Interviewer: The target is an SCP2 domain-containing protein from Candidatus Marsarchaeota.

Target sequence: MSAFTRIYVTIWLILFVSQTSKLLFPSKEWAQAFTQELEHDQDFKKVASGWAWRVVVRITELPDELAKSFGSKSIGLMLDLLNSKCVECKLVSEKEAAKIPYKLTASYNVWLKVLKQELEPYQALVTGKINLRGDLPRITRFSDAALMIVRAMAKVGCSN

Starting nanobody sequence: QVQLQESGGGLVQAGGSLRLSCAASGRTFGILILGWFRQAPGTEREFVAAIFVGSGSTYYADSVKGRFTISIDKAKNTVYLQMNSLKPEDTAVYYCAALSVSDGRGSKDYWGQGTQVTVSS

Predicted structure:
């Protein structure tokens, strides 16, 4: 096999690894990677056991290029969860996100800091940089679940 | 609506121990998370420890795991931080923080005034 063949294989491996290392946030591919992370998260499984959740991660203040692409300055990542498994996880419009009972809301830049591990998930929640919303009877259990969701998001990271 | 008052700070030799207290008052029924943060001069405020009021689950920054313990007395609405094996790098102002929900409007954070901890070599 010639030296040119080895060079091509090496270049292809570098490009393939770069292509698969981390994903753009938010995107369909990112959402898929995140659902896999949650399904294997032991801490989230403990919190979510025996419970059904409809949760939205709301992303506000999208930069102009993403806002143009999505047709809005805000979008949501909906998580329809049953016993920690994602039955349906997808990007949703702001209008659809508003109807989802459990919400984690922050700006695009705050989410990026979390995904790049520049802002600890605990800190983001406790300081209110990520806003929690849900019904009062179950909000205590949701706050534990919210932490596990944000930690799982940080493990997925992003290429942005 | 929520007021937080820290106490227990002071000067301690390296290897020593201190126990911080934070009493919460006001509308405490809605508090979900109580925690401790710290800030040394010239640095950003950093997370130290948190306790989730409902589950009792605790979380710690890597730098303090095994040395610090957070606990809560729900009857007194008081959170504690037991700090053992103190190091000079633990020197900071320690802040108590609470995450609370009110009337379905989402979460809001509250902060104490801080208490100085100084660890000398």
């Amino acid at each position: 096999m010639s030296a040119f063949t080895r060079i091509y294989v090496t270049i292809w491996l570098i490009l393939f690894v770069s292509q698969t290392s981390k994903l753009l946030f938010p995107s369909k591919e990112w959402a898929q990677a995140f659902t896999q992370e949650l399904e294997h998260d032991q801490d989230f499984k403990k919190v979510a056991s025996g419970w059904a959740w409809r949760v939205v991660v709301r992303i506000t203040e999208l930069p102009d290029e993403l806002a143009k692409s999505f047709g809005s300055k805000s979008i949501g990542l909906m998580l329809d969860l049953l016993n920690s498994k994602c039955v349906e996880c997808k990007l949703v419009s702001e209008k659809e996100a508003a109807k989802i009972p459990y919400k984690l809301t922050a700006s695009y830049n705050v989410w990026l800091k979390v995904l790049k591990q520049e802002l600890e998930p605990y800190q983001a929640l406790v300081t209110g940089k990520i806003n929690l919303r849900g019904d009062l009877p179950r909000i205590t259990r949701f706050s534990d679940a919210a932490l596990m969701i944000v930690r799982a998001m940080a493990k997925v990271g992003c290429s942005n | 609506q929520v007021q937080l008052q820290e106490s227990g700070g002071g000067l301690v030799q390296a290897g020593g121990s201190l126990r911080l207290s934070c009493a919460a008052s006001g509308r405490t029924f809605g508090i979900l998370i109580l925690g401790w943060f710290r800030q040394a001069p010239g640095t950003e405020r950093e997370f130290v420890a948190a306790i989730f009021v409902g589950s009792g689950s605790t979380y710690y920054a890597d730098s303090v795991k095994g040395r610090f313990t957070i606990s809560i007395d729900k009857a007194k609405n008081t959170v504690y931080l037991q700090m053992n094996s103190l190091k000079p790098e633990d020197t900071a102002v320690y802040y108590c923080a609470a995450l609370s929900v009110s009337d379905g409007r989402g979460s809001k954070d509250y902060w104490g005034q801080g208490t100085q901890v100084t660890v000398s070599s």

All complex structures here are predictions, and every effect on binding is computed from them rather than measured.

The first step is Y59E in the binder's CDR2, numbering sequentially along each chain. The tyrosine rests against target Y122, L147 and M148. What does glutamate do?

Designer: Predicted affinity is about the same, so the starting design remains the reference. E59 keeps target Y122, gives up L147 and M148, and forms a salt bridge with R151. Binder V101 also loses target L136. The new charge pair may compensate for the lost packing.

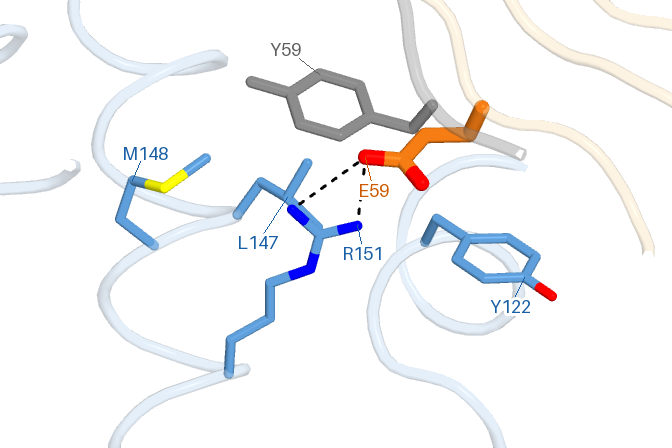
Y59E beside target Y122, L147, M148 and R151, with the old side chain gray, the new one orange and target residues blue. Only one of the repeated predictions is pictured each time, with dashes for its possible hydrogen bonds; only those that persist from model to model count as bonds in the text.

Interviewer: In CDR1, binder L32 sits against target I139, T140 and S143. How does L32F fare?

Designer: It is predicted to be helpful and becomes the reference. The ring keeps those neighbors and also reaches target L132, probably filling the hydrophobic space more fully. Elsewhere, binder F29 gains target L136, and binder F47 and A50 gain V126, while binder F37, F52 and L99 lose target Q123, D144 and L125, respectively.

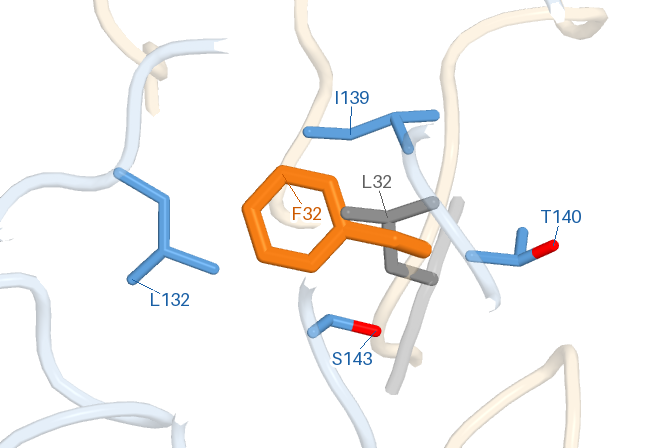
L32F with target L132, I139, T140 and S143.

Interviewer: In the same loop, G30 only grazes target L136 and I139. What about G30S?

Designer: Predicted affinity is far lower, and glycine stays. The complex cannot be modelled reliably, so there are no new contacts to interpret. The loop may need a backbone shape that favors glycine, or may lack room for a side chain.

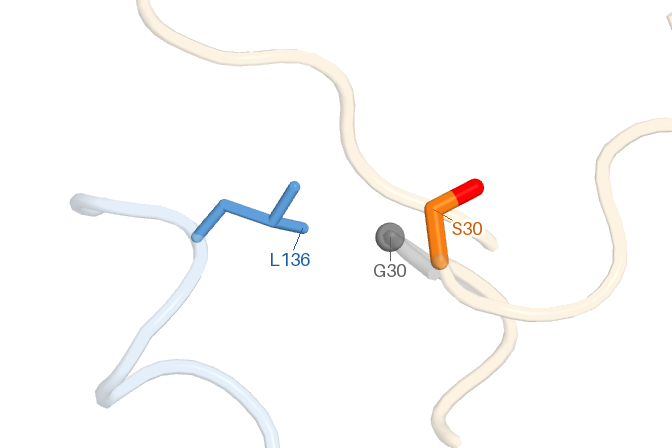
G30S near target L136.

Interviewer: I33R puts a charge in CDR1, where isoleucine lies against target L125 and V126. What happens?

Designer: The mutation is predicted to be very harmful and is dropped. No dependable binding arrangement emerges. A likely cause is the cost of burying a long, charged side chain against two hydrophobic residues.

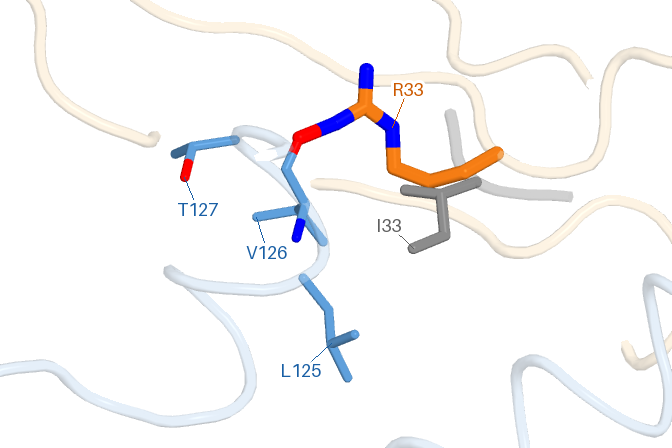
I33R with target L125, V126 and T127.

Interviewer: In CDR3, G106 lightly brushes target N131, L132 and R133. What comes of G106P?

Designer: Predicted affinity is higher, and the proline joins L32F in the reference. It packs against target R133, and binder F52 picks up target L125. Proline restricts the backbone, so it may also hold CDR3 in a shape that suits this target strand.

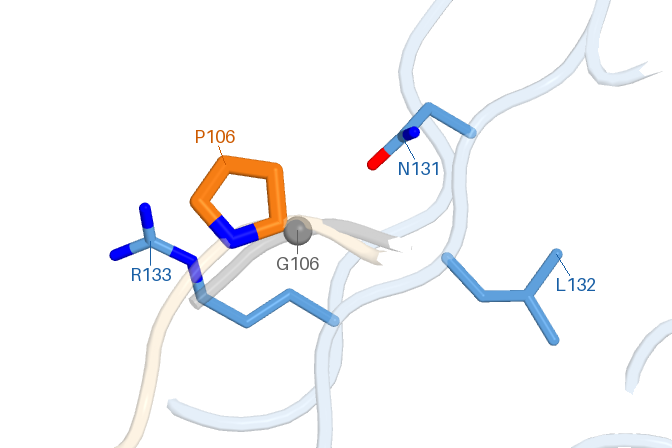
G106P beside target N131, L132 and R133.

Interviewer: Its neighbor R105 has only marginal contact with target R133. Does reversing the charge with R105E matter?

Designer: It lowers predicted affinity, so arginine stays. Glutamate might seem a natural partner for target R133, but it remains at the fringe and forms no salt bridge. The contacts do not explain the loss.

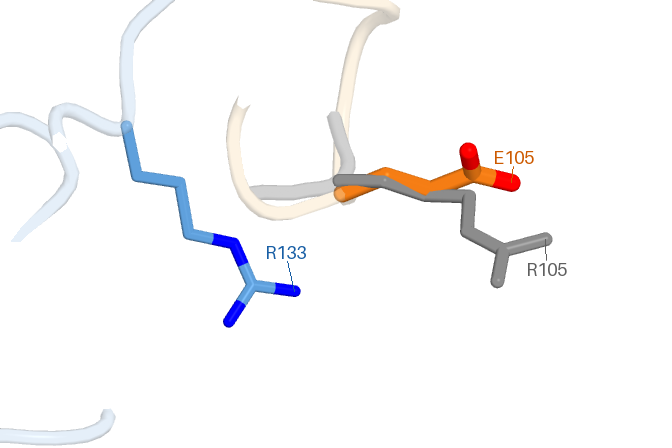
R105E near target R133.

Interviewer: Binder D109, also in CDR3, has no consistent target contact in the reference. What does D109L do?

Designer: Predicted affinity is far higher, and the reference now carries L32F/G106P/D109L. The leucine only skims target V126 and T127, and a backbone hydrogen bond from binder Y60 to target Y122 disappears, so direct contacts hardly account for the gain. Perhaps the benefit lies in removing a charge that would otherwise shed water beside a largely nonpolar surface.

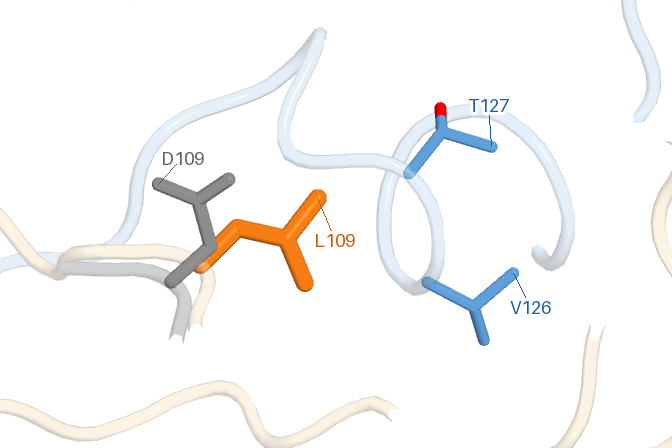
D109L with target V126 and T127.

Interviewer: F32Y adds a hydroxyl to the CDR1 ring that meets target L132, I139, T140 and S143. How does that go?

Designer: It is predicted to be harmful, and phenylalanine is kept. Tyrosine has the same neighbors, but contacts shift elsewhere. Binder F52 and S57 gain target Y122, and binder Y59 hydrogen-bonds to target E120, while binder F47, Y59 and D103 lose their packing with target Y122, L147 and D135, respectively. The hydroxyl may fit this hydrophobic spot poorly and nudge the binder aside.

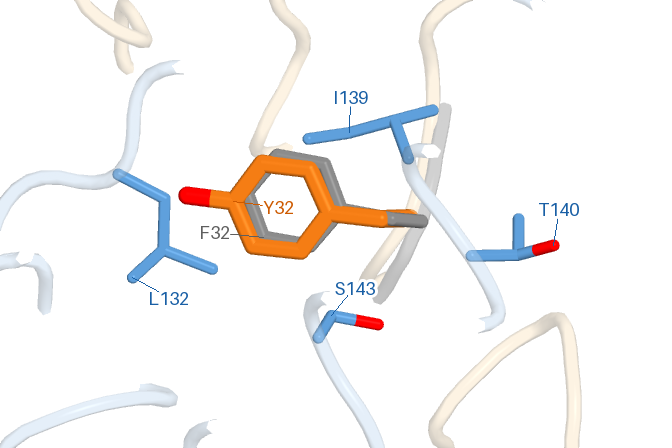
F32Y among target L132, I139, T140 and S143.

Interviewer: In the reference, binder Y59 leans on target Y122 and L147. What about Y59M?

Designer: That gives much lower predicted affinity and is not kept. Methionine holds target Y122 but not L147, and binder I33 and F52 both lose target L125. Glutamate also gave up L147, but it gained a salt bridge, whereas methionine seems to offer nothing in return.

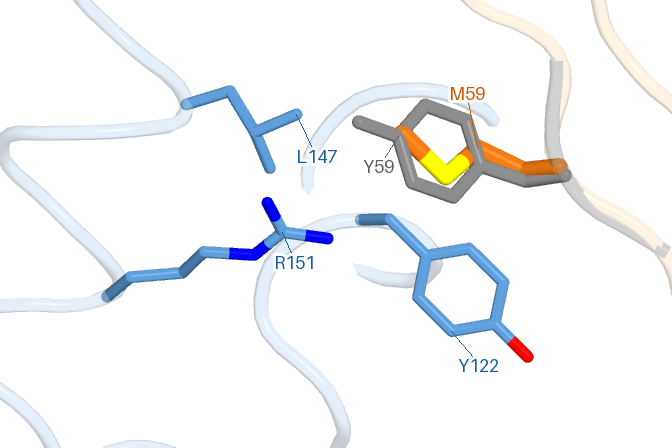
Y59M with target Y122, L147 and R151.

Interviewer: S102 in CDR3 just reaches target G134. How does S102E compare?

Designer: It is predicted to be harmless, with no gain, so the reference stands. The glutamate finds no lasting partner on the target and probably faces solvent, where a charge costs little.

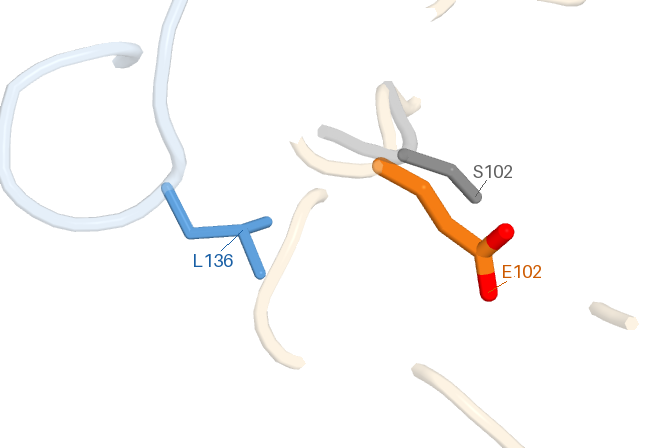
S102E near target L136.

Interviewer: Binder G104 makes a backbone hydrogen bond to target R133. What happens when G104F adds a large ring to this part of CDR3?

Designer: Predicted affinity hardly moves, and the mutation is left out. F104 keeps that bond, adds a backbone bond with target G134, and lies against target P101, Y102, G134 and D135. Binder Y60 also regains its bond to target Y122. The extra contacts may be offset by the cost of replacing glycine in the loop.

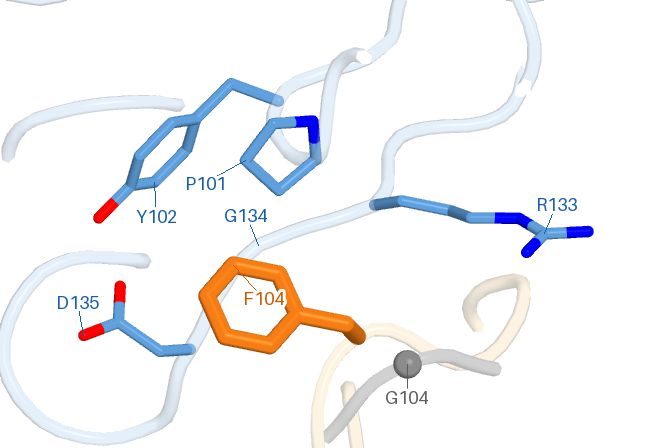
G104F with target P101, Y102, R133, G134 and D135.

Interviewer: In CDR2, F52 presses against target L125, S143 and L147. What is the effect of F52I?

Designer: A large drop in predicted affinity, so F52 remains. The binder can no longer be placed on the target with confidence. Isoleucine is hydrophobic too, but its shorter, branched shape probably cannot span these helical residues as the ring does.

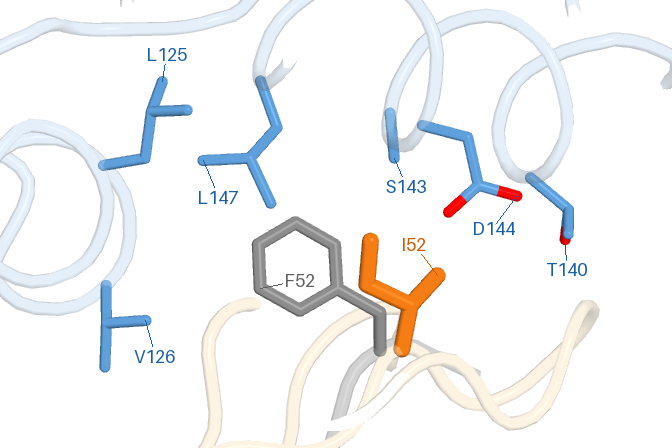
F52I with target L125, V126, T140, S143, D144 and L147.

Interviewer: Y59P replaces the binder tyrosine that touches target Y122 and L147. How does proline do?

Designer: Predicted affinity is lower, and tyrosine stays. Proline contacts only target Y122, and binder I33 loses target L125. As with methionine, the likely problem is losing L147 without compensation, though the contacts do not show clearly why proline costs less.

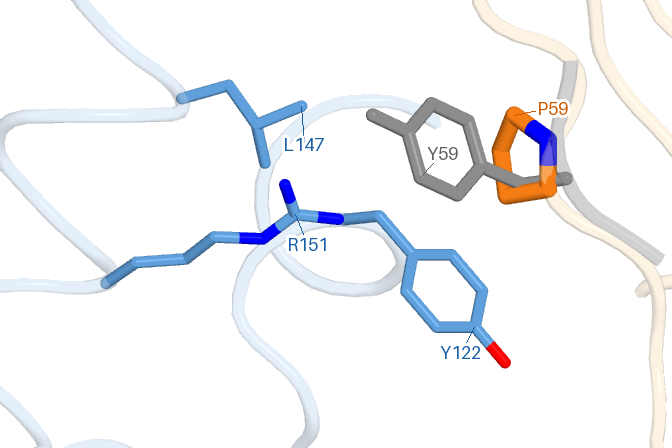
Y59P beside target Y122, L147 and R151.

Interviewer: V53, also in CDR2, rests on target T140. What does V53S bring?

Designer: It is predicted to be harmful and is set aside. Serine scarcely reaches target T140, although binder Y60 recovers its backbone bond to target Y122. Valine's methyl groups probably supply packing that the smaller, polar serine cannot.

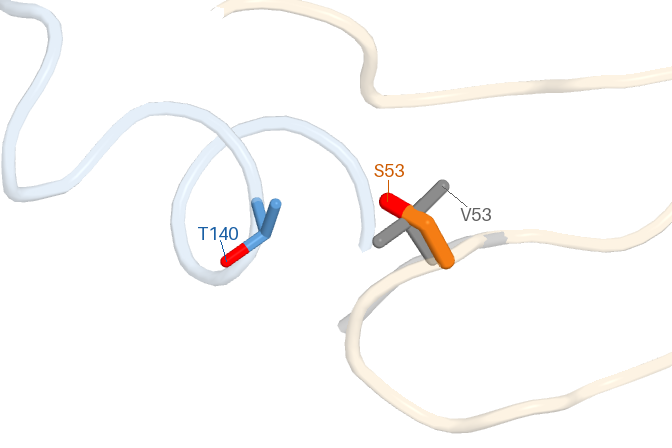
V53S next to target T140.

Interviewer: R105K keeps the positive charge at a CDR3 position that now grazes target L132 and R133. What is the result?

Designer: Predicted affinity is essentially unchanged, and the reference keeps arginine. Lysine makes the same faint contacts, while binder D103 loses its hold on target D135 and L136. Taken with R105E, this suggests that charge matters more here than the exact side chain.

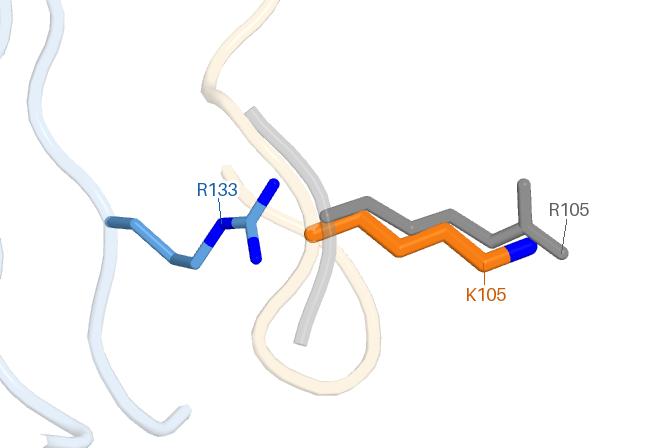
R105K near target R133.

Interviewer: L99 in CDR3 sits against target V126. What about shortening it with L99V?

Designer: The mutation is predicted to be harmless but brings no advantage, so leucine stays. Valine still meets target V126. Binder F37, S107 and L109 gain packing with target V126, L132 and T127, respectively, while binder D103 loses target D135 and binder S107 loses its hydrogen bonds to target N131. These changes may roughly cancel.

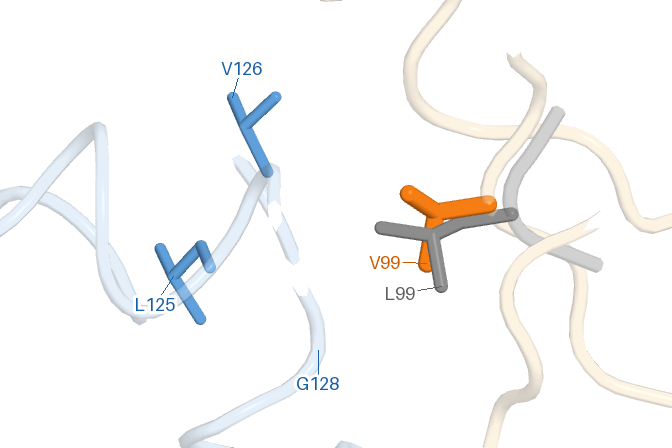
L99V with target L125, V126 and G128.

Interviewer: Which design is best overall?

Designer: The one carrying L32F/G106P/D109L. Its predicted affinity is far higher than that of the start, and its interface is modelled with confidence.

Final sequence: QVQLQESGGGLVQAGGSLRLSCAASGRTFGIFILGWFRQAPGTEREFVAAIFVGSGSTYYADSVKGRFTISIDKAKNTVYLQMNSLKPEDTAVYYCAALSVSDGRPSKLYWGQGTQVTVSS

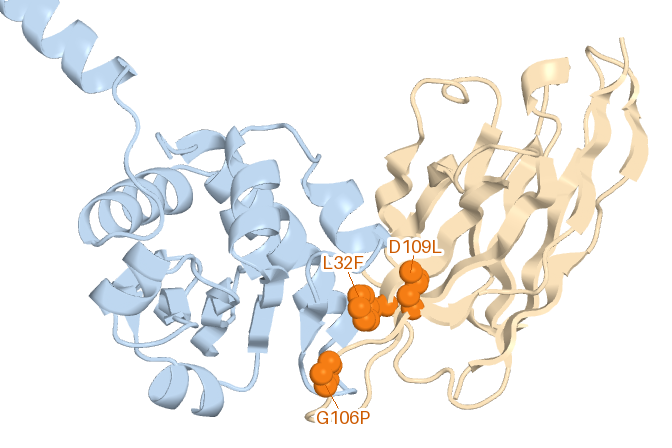
The whole final complex, with the target pale blue, the binder pale orange and the side chains of L32F/G106P/D109L as orange spheres.

Interviewer: What does this target want from a binder?

Designer: The predictions favor hydrophobic packing across its helices, led by aromatic rings. Binder F32 reaches target L132 and I139, binder F52 spans target L125, S143 and L147, and binder Y59 covers target Y122 and L147. Aliphatic residues support them, with binder I33 against target L125 and V126, and binder V53 against target T140.

In CDR3, binder G104 and S107 hydrogen-bond to the target strand from N131 to R133. Here the predictions favor proline at binder position 106, a positive residue at 105, and leucine over aspartate at 109. Positions 99, 102 and 104 tolerate the mutations tried, without benefit.

They argue against serine in place of binder G30 or V53, arginine at 33, a ring hydroxyl at 32, glutamate at 105 and isoleucine at 52. They also disfavor giving up the ring at 59 unless something replaces its contribution, as a salt bridge to target R151 appears to do.